An arginine sits in a loop beside a group of histidines on 5-hydroxyisourate hydrolase, the target of this nanobody design. The same site includes leucines on nearby strands, a loop of small residues, an exposed tryptophan and the end of the chain.

Target sequence: MGRLTTHVLDTAAGTPGKGMSVTLHKIVDNRRETLKTVVTNHDGRCDQPLLEGADFAVGVYELEFAAGDYFRAQGTQLPEPAFLDVVPLRFGIADVNAHYHVPLLVSPWSYSTYRGS

Starting nanobody: QVQLVESGGGLVQAGGSLRLSCAASGFISSIIYEAWFRRAPGKEREFVAAIYVATGSTYYADSVKGRFTISRDHAKNTVSLQMNSLRPEDTAVYYCAALAFDEDDDDDGDPSFYWGQGTRVTVSA

Structure prediction before any mutation:
């Protein structure tokens, strides 16, 4: 069963990234069409897959992670503008039968992603 | 699993130096980065320094920048924290941490944080 999931790990705190706002867009004609915004749970994950079932379709998507707001809420002092404020991850879904796991490993100074399973 | 064991803590006078070591064992080929954190009495755990395995890039908390150096010995699978110009406010339990993938794939292939038990550093005035 194909689905889209994510996981936020806060590498500056060494914890899951609880309470980060994540916005999912679909890219249509080079424009963002917002599908949903969720907040990461206690484990830094979403309570439900971001896409599943009939909504999980071939296309180009983007996840926007509100990392700056997250770190400020934690009490972290960030410069103005922050080095990482909104972190975008644009990716393609080509296989409707695959699990696409698109996590974010993030600190105020660095981020990385990879395709999980 | 990854197991981390810190060593090198102790008592040192202000202005002095101390070197902490963290030995990693177990599924160590999966470690993405290693870090030092500390917890002072009555305070929350705070970030001290990190080193990324693939790039060798290092990052430091502002409070220790220029005084502390994190380094990694790939041959010995150890990470060290060289602490110079120590201050009483550096007194804390220092923890080694690693971000690594589990041997068990039931978390969507996500990495997990692994923690040592800590080593105590006391800096006397």
């Amino acid at each position: 069963m194909g689905r889209l999931t994510t996981h936020v790990l806060d590498t500056a705190a060494g914890t899951p990234g609880k309470g980060m706002s994540v916005t999912l867009h679909k890219i249509v004609d080079n424009r963002r069409e917002t599908l949903k915004t969720v907040v990461t749970n206690h484990d830094g994950r979403c309570d439900q897959p971001l896409l599943e079932g009939a909504d999980f379709a071939v296309g180009v998507y983007e996840l926007e992670f509100a990392a700056g707001d997250y770190f400020r809420a934690q009490g972290t002092q960030l410069p103005e503008p922050a080095f990482l404020d909104v972190v975008p991850l644009r990716f393609g879904i080509a296989d409707v039968n695959a699990h696409y796991h698109v996590p974010l490993l993030v600190s105020p100074w660095s981020y990385s992603t990879y395709r999980g399973s | 699993q990854v197991q981390l064991v810190e060593s090198g803590g102790g008592l040192v006078q202000a202005g002095g130096s101390l070197r902490l070591s963290c030995a990693a064992s177990g599924f160590i080929s999966s470690i993405i980065y290693e870090a030092w954190f500390r917890r002072a009495p009555g305070k929350e755990r705070e970030f001290v320094a990190a080193i990324y395995v693939a790039t060798g890039s290092t990052y430091y908390a502002d409070s220790v920048k220029g005084r502390f150096t994190i380094s990694r010995d790939h041959a010995k699978n150890t990470v060290s924290l060289q602490m110079n110009s120590l201050r009483p406010e550096d007194t804390a339990v220092y923890y080694c941490a690693a971000l690594a993938f589990d041997e068990d794939d039931d978390d969507d292939g996500d990495p997990s944080f692994y923690w040592g038990q800590g080593t105590r550093v006391t800096v006397s005035a």

Every structure and every change in binding here comes from computer prediction, with nothing measured at the bench. Residues are numbered sequentially along each chain, not by an antibody scheme.

The first candidate changes tyrosine 52 to tryptophan in CDR2 and is predicted to bind better. The tyrosine only grazes the target's Thr11, Ser107, Trp109 and Ser110, whereas the tryptophan rests against its Thr11 and Leu105. The larger ring probably reaches nonpolar surface that the smaller one cannot cover. Binder Asp108 loses contact with target His99, but the edit is kept.

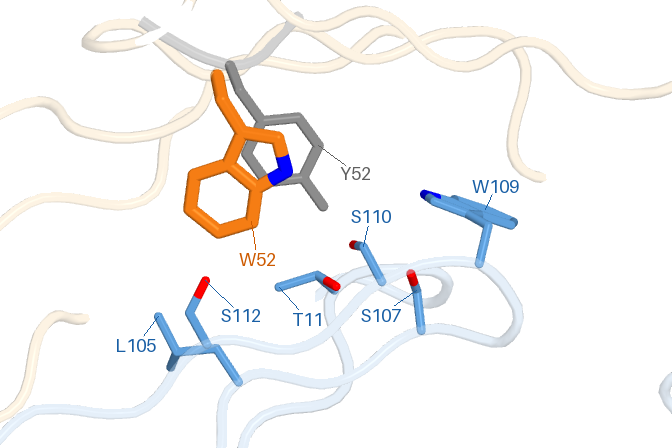
Tyrosine 52 (gray) to tryptophan (orange), with target residues in blue, including Thr11, Leu105 and Trp109. Throughout, dashed lines are the polar contacts of just the one model drawn; the text follows the consensus of the predictions, so the two can differ.

With tyrosine 33 to arginine in CDR1, the nanobody is predicted to bind worse. Either side chain lies against target Thr11 and hydrogen bonds to its backbone. The difference appears at binder Trp52, which loses its contact with target Leu105, and this may account for the decline. Tyrosine stays.

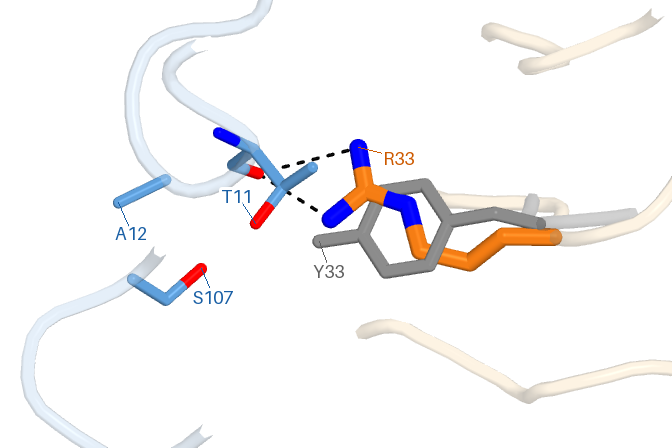
Tyrosine 33 to arginine, beside target Thr11, Ala12 and Ser107.

Changing aspartate 107 to glutamine in CDR3 leaves predicted binding about the same. Both residues merely brush target Arg45, so the charge seems to contribute little in this pose. Binder Asp108 regains its contact with target His99 to no clear benefit, and the edit is dropped.

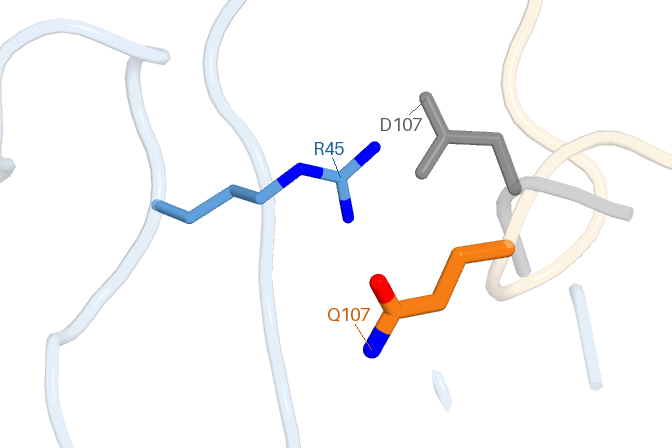
Aspartate 107 to glutamine, near target Arg45.

Isoleucine 28 to threonine in CDR1 makes no appreciable difference to predicted binding. Neither residue keeps a contact with the target, which fits the flat result. The best design so far is unchanged.

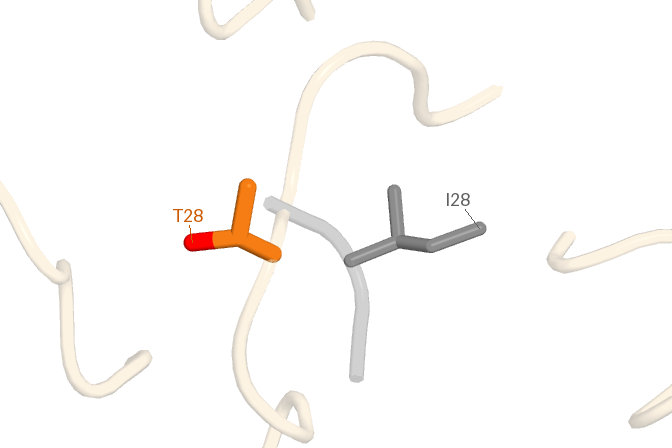
Isoleucine 28 to threonine, with the old binder laid onto the new pose and no target residue close enough to draw.

The next candidate combines isoleucine 28 to threonine, tyrosine 33 to arginine and valine 53 to threonine, and it is predicted to bind better. Positions 28 and 53 make no lasting target contact before or after, and binder Arg33 holds target Thr11 as the tyrosine did. The gains lie elsewhere: binder Phe37 reaches target Gly14, and binder Pro111 settles against target Pro103 and Leu105. The whole nanobody may be seated a little differently. Alone, the first edit is neutral, the second is unfavorable and the third is untested, so none can take sole credit. All three are carried forward.

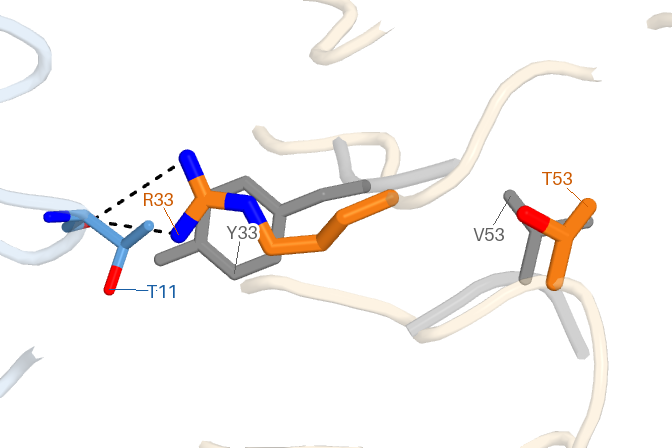
Tyrosine 33 to arginine and valine 53 to threonine, with target Thr11.

Arginine 33 to leucine, tyrosine 59 to tryptophan and glycine 109 to valine together give a candidate predicted to bind far worse. Leucine still touches target Thr11, but its side chain cannot hydrogen bond to the backbone there. Binder Trp59 keeps the contact with target Trp109, and binder Val109 keeps the backbone hydrogen bond to target Tyr114. In CDR3, Asp108 trades its backbone bond with target Ser117 for a hydrogen bond to target His99, while Pro111 leaves target Pro103 and Leu105. Valine may strain a turn that glycine allows, though the effects cannot be separated. None is kept.

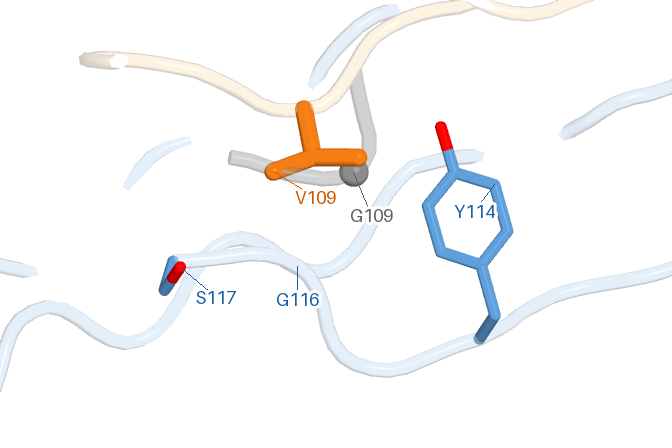
Glycine 109 to valine, with target Tyr114, Gly116 and Ser117.

A candidate carrying aspartate 107 to isoleucine, glycine 109 to arginine and proline 111 to glutamine is predicted to bind much worse. In the best design so far, binder Asp107 now forms a salt bridge with target Arg3, hydrogen bonds to target His99 and lies against that histidine and His101. Isoleucine can make neither polar interaction and only skims the surface. Binder Arg109 adds a contact with target Gly116, while binder Gln111 gives up target Leu9 and Pro103 for Tyr114. The binder's own Arg45 also loses its hydrogen bond to the backbone of target Ala13. Lost charge pairing and lost nonpolar contact plausibly both contribute, and the set is discarded.

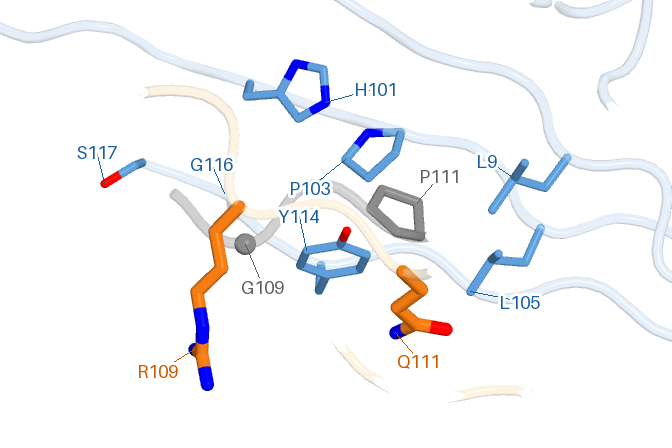
Proline 111 to glutamine and glycine 109 to arginine, with target Leu9, Pro103, Leu105, Tyr114 and Gly116.

After serine 29 to aspartate in CDR1, the design is predicted to bind worse. Neither side chain has a stable partner on the target, so the contacts do not explain the result. Serine remains.

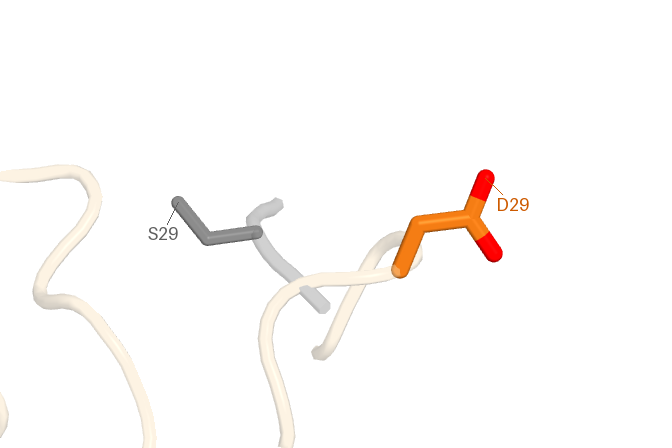
Serine 29 to aspartate, with the old binder superposed on the new pose and no target residue within drawing range.

Aspartate 105 to methionine in CDR3 makes predicted binding far worse. The aspartate forms a salt bridge with target Arg45, whereas methionine finds no steady partner, and binder Asp108 pairs with that arginine instead. Binder Phe37 comes away from target Gly14, binder Leu99 leaves target Leu105, and the hydrogen bond to target Tyr114 passes from binder Gly109 to Asp110. This candidate alone cannot distinguish the cost of the missing charge from that of the wider rearrangement. The edit is rejected.

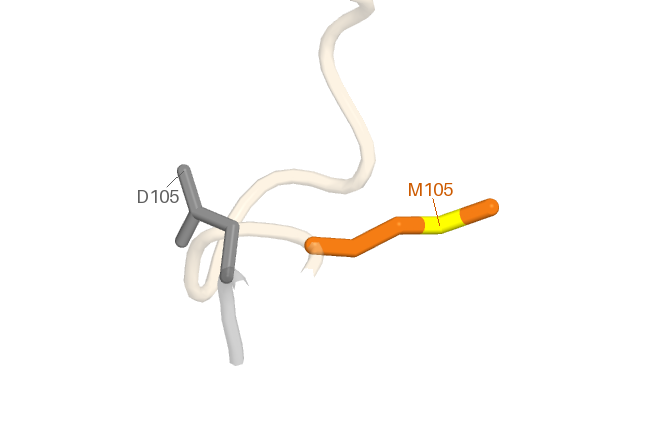
Aspartate 105 to methionine, with the old binder laid onto the new pose and no target residue near enough to show.

The candidate with phenylalanine 113 to serine in CDR3 is predicted to bind far worse. The phenyl ring lies across the target's Leu9, Thr11, Gly14 and Thr15, where glycine's lack of a side chain likely lets a flat ring come close. Serine is too small to cover that surface, and no reliable binding pose emerges. Phenylalanine stays.

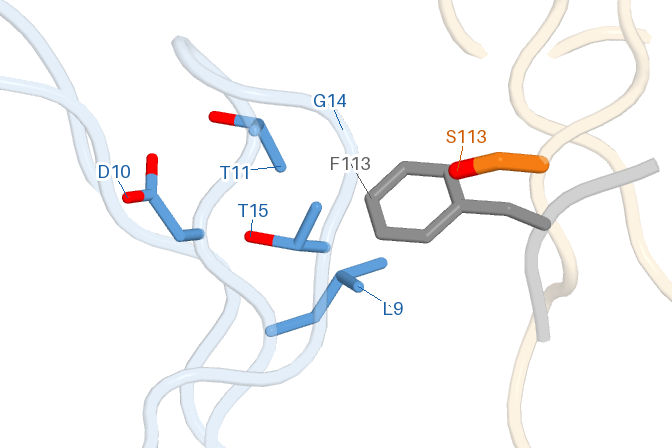
Phenylalanine 113 to serine, with target Leu9, Asp10, Thr11, Gly14 and Thr15.

Changing aspartate 105 to serine gives a design predicted to bind better. Serine gives up the salt bridge and only grazes target Arg45, so a charge at this position is evidently dispensable. Binder Pro111 gains a backbone hydrogen bond to target His7, and binder Phe113 extends onto target Asp10, although the binder's Arg45 releases target Ala13. Set beside methionine, this suggests that a small polar residue lets the loop settle where a long nonpolar one disturbs it. This becomes the best design so far.

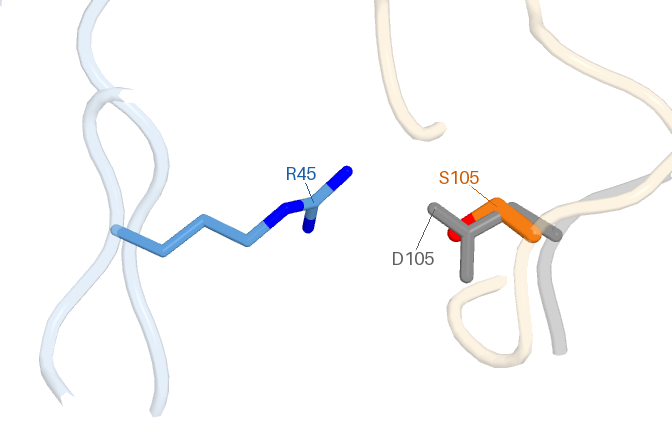
Aspartate 105 to serine, beside target Arg45.

With aspartate 107 to glutamate, predicted binding is essentially unchanged. By this stage binder Asp107 has target Arg45 as its salt bridge partner. Glutamate preserves that pairing and the contacts with target His99 and His101, but not the hydrogen bond to His99. Either acid appears to serve, and aspartate is retained.

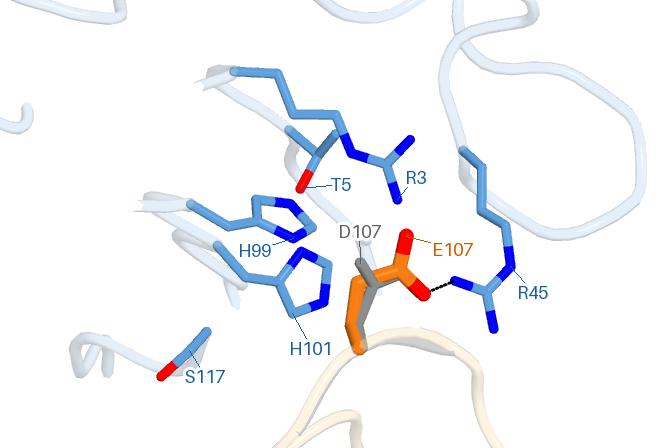
Aspartate 107 to glutamate, with target Arg3, Arg45, His99 and His101.

Phenylalanine 101 to isoleucine, aspartate 110 to tyrosine and phenylalanine 113 to histidine come as a set, which is predicted to bind far worse. The modelled complex is too uncertain for new contacts to be read. Beforehand, binder Phe101 rests on target Tyr114, and binder Phe113 covers the patch around target Gly14. Binder Asp110 hydrogen bonds to target His7 and His101 and pairs with target Arg45, a role that a bulky neutral tyrosine seems poorly suited to fill. Any of the edits could be responsible, and all are dropped.

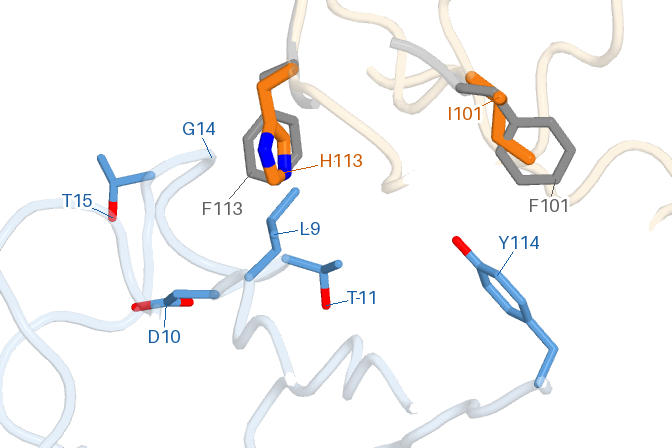
Phenylalanine 113 to histidine and phenylalanine 101 to isoleucine, laid onto the earlier design's pose, with target Leu9, Thr11, Gly14 and Tyr114.

Phenylalanine 113 to glutamine yields a candidate predicted to bind much worse. The ring's contacts with target Leu9, Asp10, Thr11, Gly14 and Thr15 give way to a complex with no dependable pose. Glutamine has more reach than serine, but a flexible polar amide apparently cannot replace a broad nonpolar face. The edit is not kept.

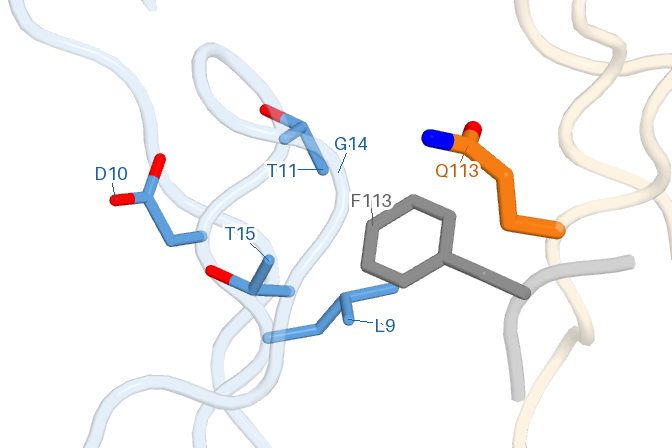
Phenylalanine 113 to glutamine, near target Leu9, Asp10, Thr11, Gly14 and Thr15.

When serine 29 to aspartate, aspartate 108 to proline and serine 112 to tyrosine are combined, the design is predicted to bind far worse. Binder Asp108 makes a backbone-to-backbone hydrogen bond with Ser117, the target's last residue. Proline, which lacks an amide hydrogen and restricts the backbone, makes no lasting contact. Binder Tyr112 loses the serine's faint touch on target Leu9, and position 29 remains out of contact. Binder Trp52 and Leu99 both leave target Leu105, and binder Asp107 loses its hydrogen bond to target His99. Proline is a plausible cause, but the edit at 29 is already unfavorable alone. The set is discarded.

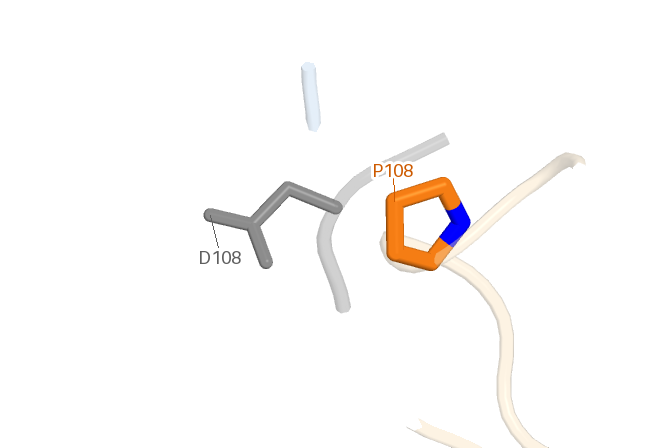
Aspartate 108 to proline, with the old binder superposed on the new pose and no target residue close enough to draw.

Predicted binding is far worse with phenylalanine 113 to aspartate. No trustworthy pose remains. The edit removes the ring from target Leu9 and the adjoining loop, and it would also put a negative charge near target Asp10. Neutral replacements fare badly too, so repulsion need not be the reason. Phenylalanine is retained.

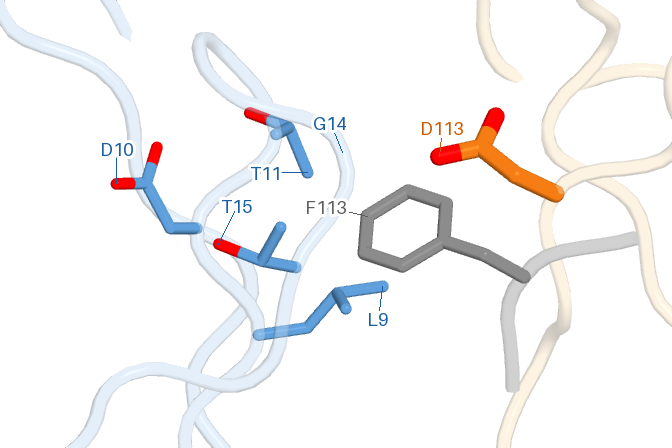
Phenylalanine 113 to aspartate, with target Leu9, Asp10, Thr11, Gly14 and Thr15.

Changing phenylalanine 113 to asparagine produces a nanobody predicted to bind much worse. It too cannot be placed on the target with any certainty, and the edit is dropped. The simplest reading of all the single edits here is that the patch around target Leu9 and Gly14 needs a large hydrophobic side chain.

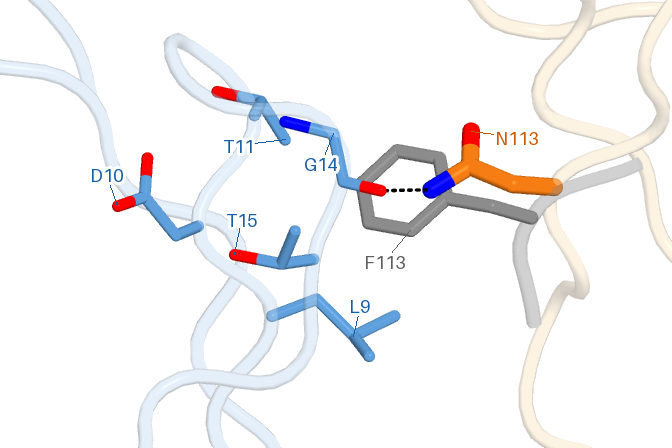
Phenylalanine 113 to asparagine, beside target Leu9, Asp10, Thr11, Gly14 and Thr15.

A candidate with serine 105 to tyrosine, aspartate 110 to glutamate and proline 111 to leucine is predicted to bind far worse. Binder Tyr105 leans on target Arg45, and binder Asp107 loses both its salt bridge to that arginine and its hydrogen bond to target His99. Binder Glu110 keeps the aspartate's contacts. Binder Leu111 still touches target Leu9 and Leu105 and adds Tyr114, but loses Pro103 and the backbone bond to His7. In the framework, Arg45 regains target Ala13 while Phe37 leaves target Gly14. Crowding at 105 and the loss of proline's rigid shape are both possible causes. None of the edits is kept.

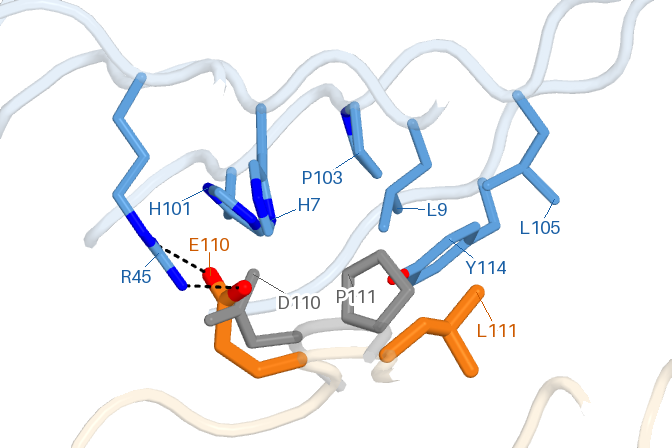
Aspartate 110 to glutamate and proline 111 to leucine, with target His7, Leu9, Arg45, His101, Pro103, Leu105 and Tyr114.

The best design overall carries isoleucine 28 to threonine, tyrosine 33 to arginine, tyrosine 52 to tryptophan, valine 53 to threonine and aspartate 105 to serine. It is predicted to bind far better than the starting nanobody, and its interface is modelled with confidence.

Final sequence: QVQLVESGGGLVQAGGSLRLSCAASGFTSSIIREAWFRRAPGKEREFVAAIWTATGSTYYADSVKGRFTISRDHAKNTVSLQMNSLRPEDTAVYYCAALAFDEDSDDDGDPSFYWGQGTRVTVSA

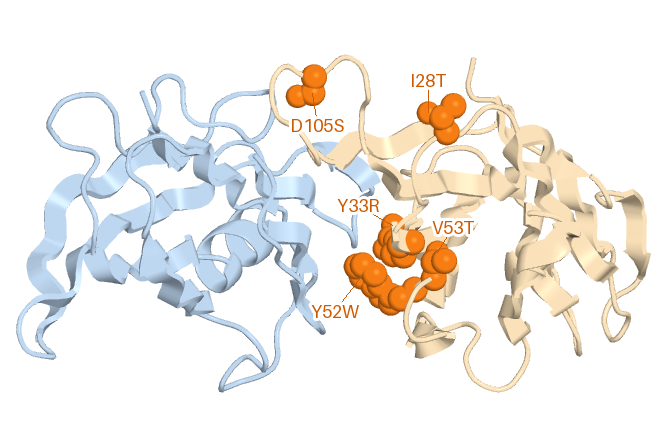
The whole final complex, with the target in pale blue, the binder in pale orange and the side chains that differ from the start as orange spheres.

Against this target, the predictions favor an interface carried mainly by CDR3. Its clearest requirement is Phe113, lying over target Leu9 and the loop around Gly14. Binder Asp110 and either acid at 107 complement target Arg45 and the neighboring histidines. Binder Asp108 and Gly109 offer their backbones to the target's tail, and Pro111 fits against target Leu9, Pro103 and Leu105, although positions 108 to 111 are tested only in combinations. At binder position 105, a small neutral serine does best.

Outside CDR3, the predictions favor tryptophan at 52 against target Leu105, with Arg33 bonding to the backbone of target Thr11, an edit that succeeds only alongside Thr28 and Thr53. Binder Phe47 and Tyr59 meet target Trp109, while binder Phe37 and Trp115 cover the target's loop of small residues. The predictions disfavor polar replacements at 113, methionine and perhaps other bulky residues at 105, aspartate at 29, and combinations that add or remove proline or glycine between 108 and 111.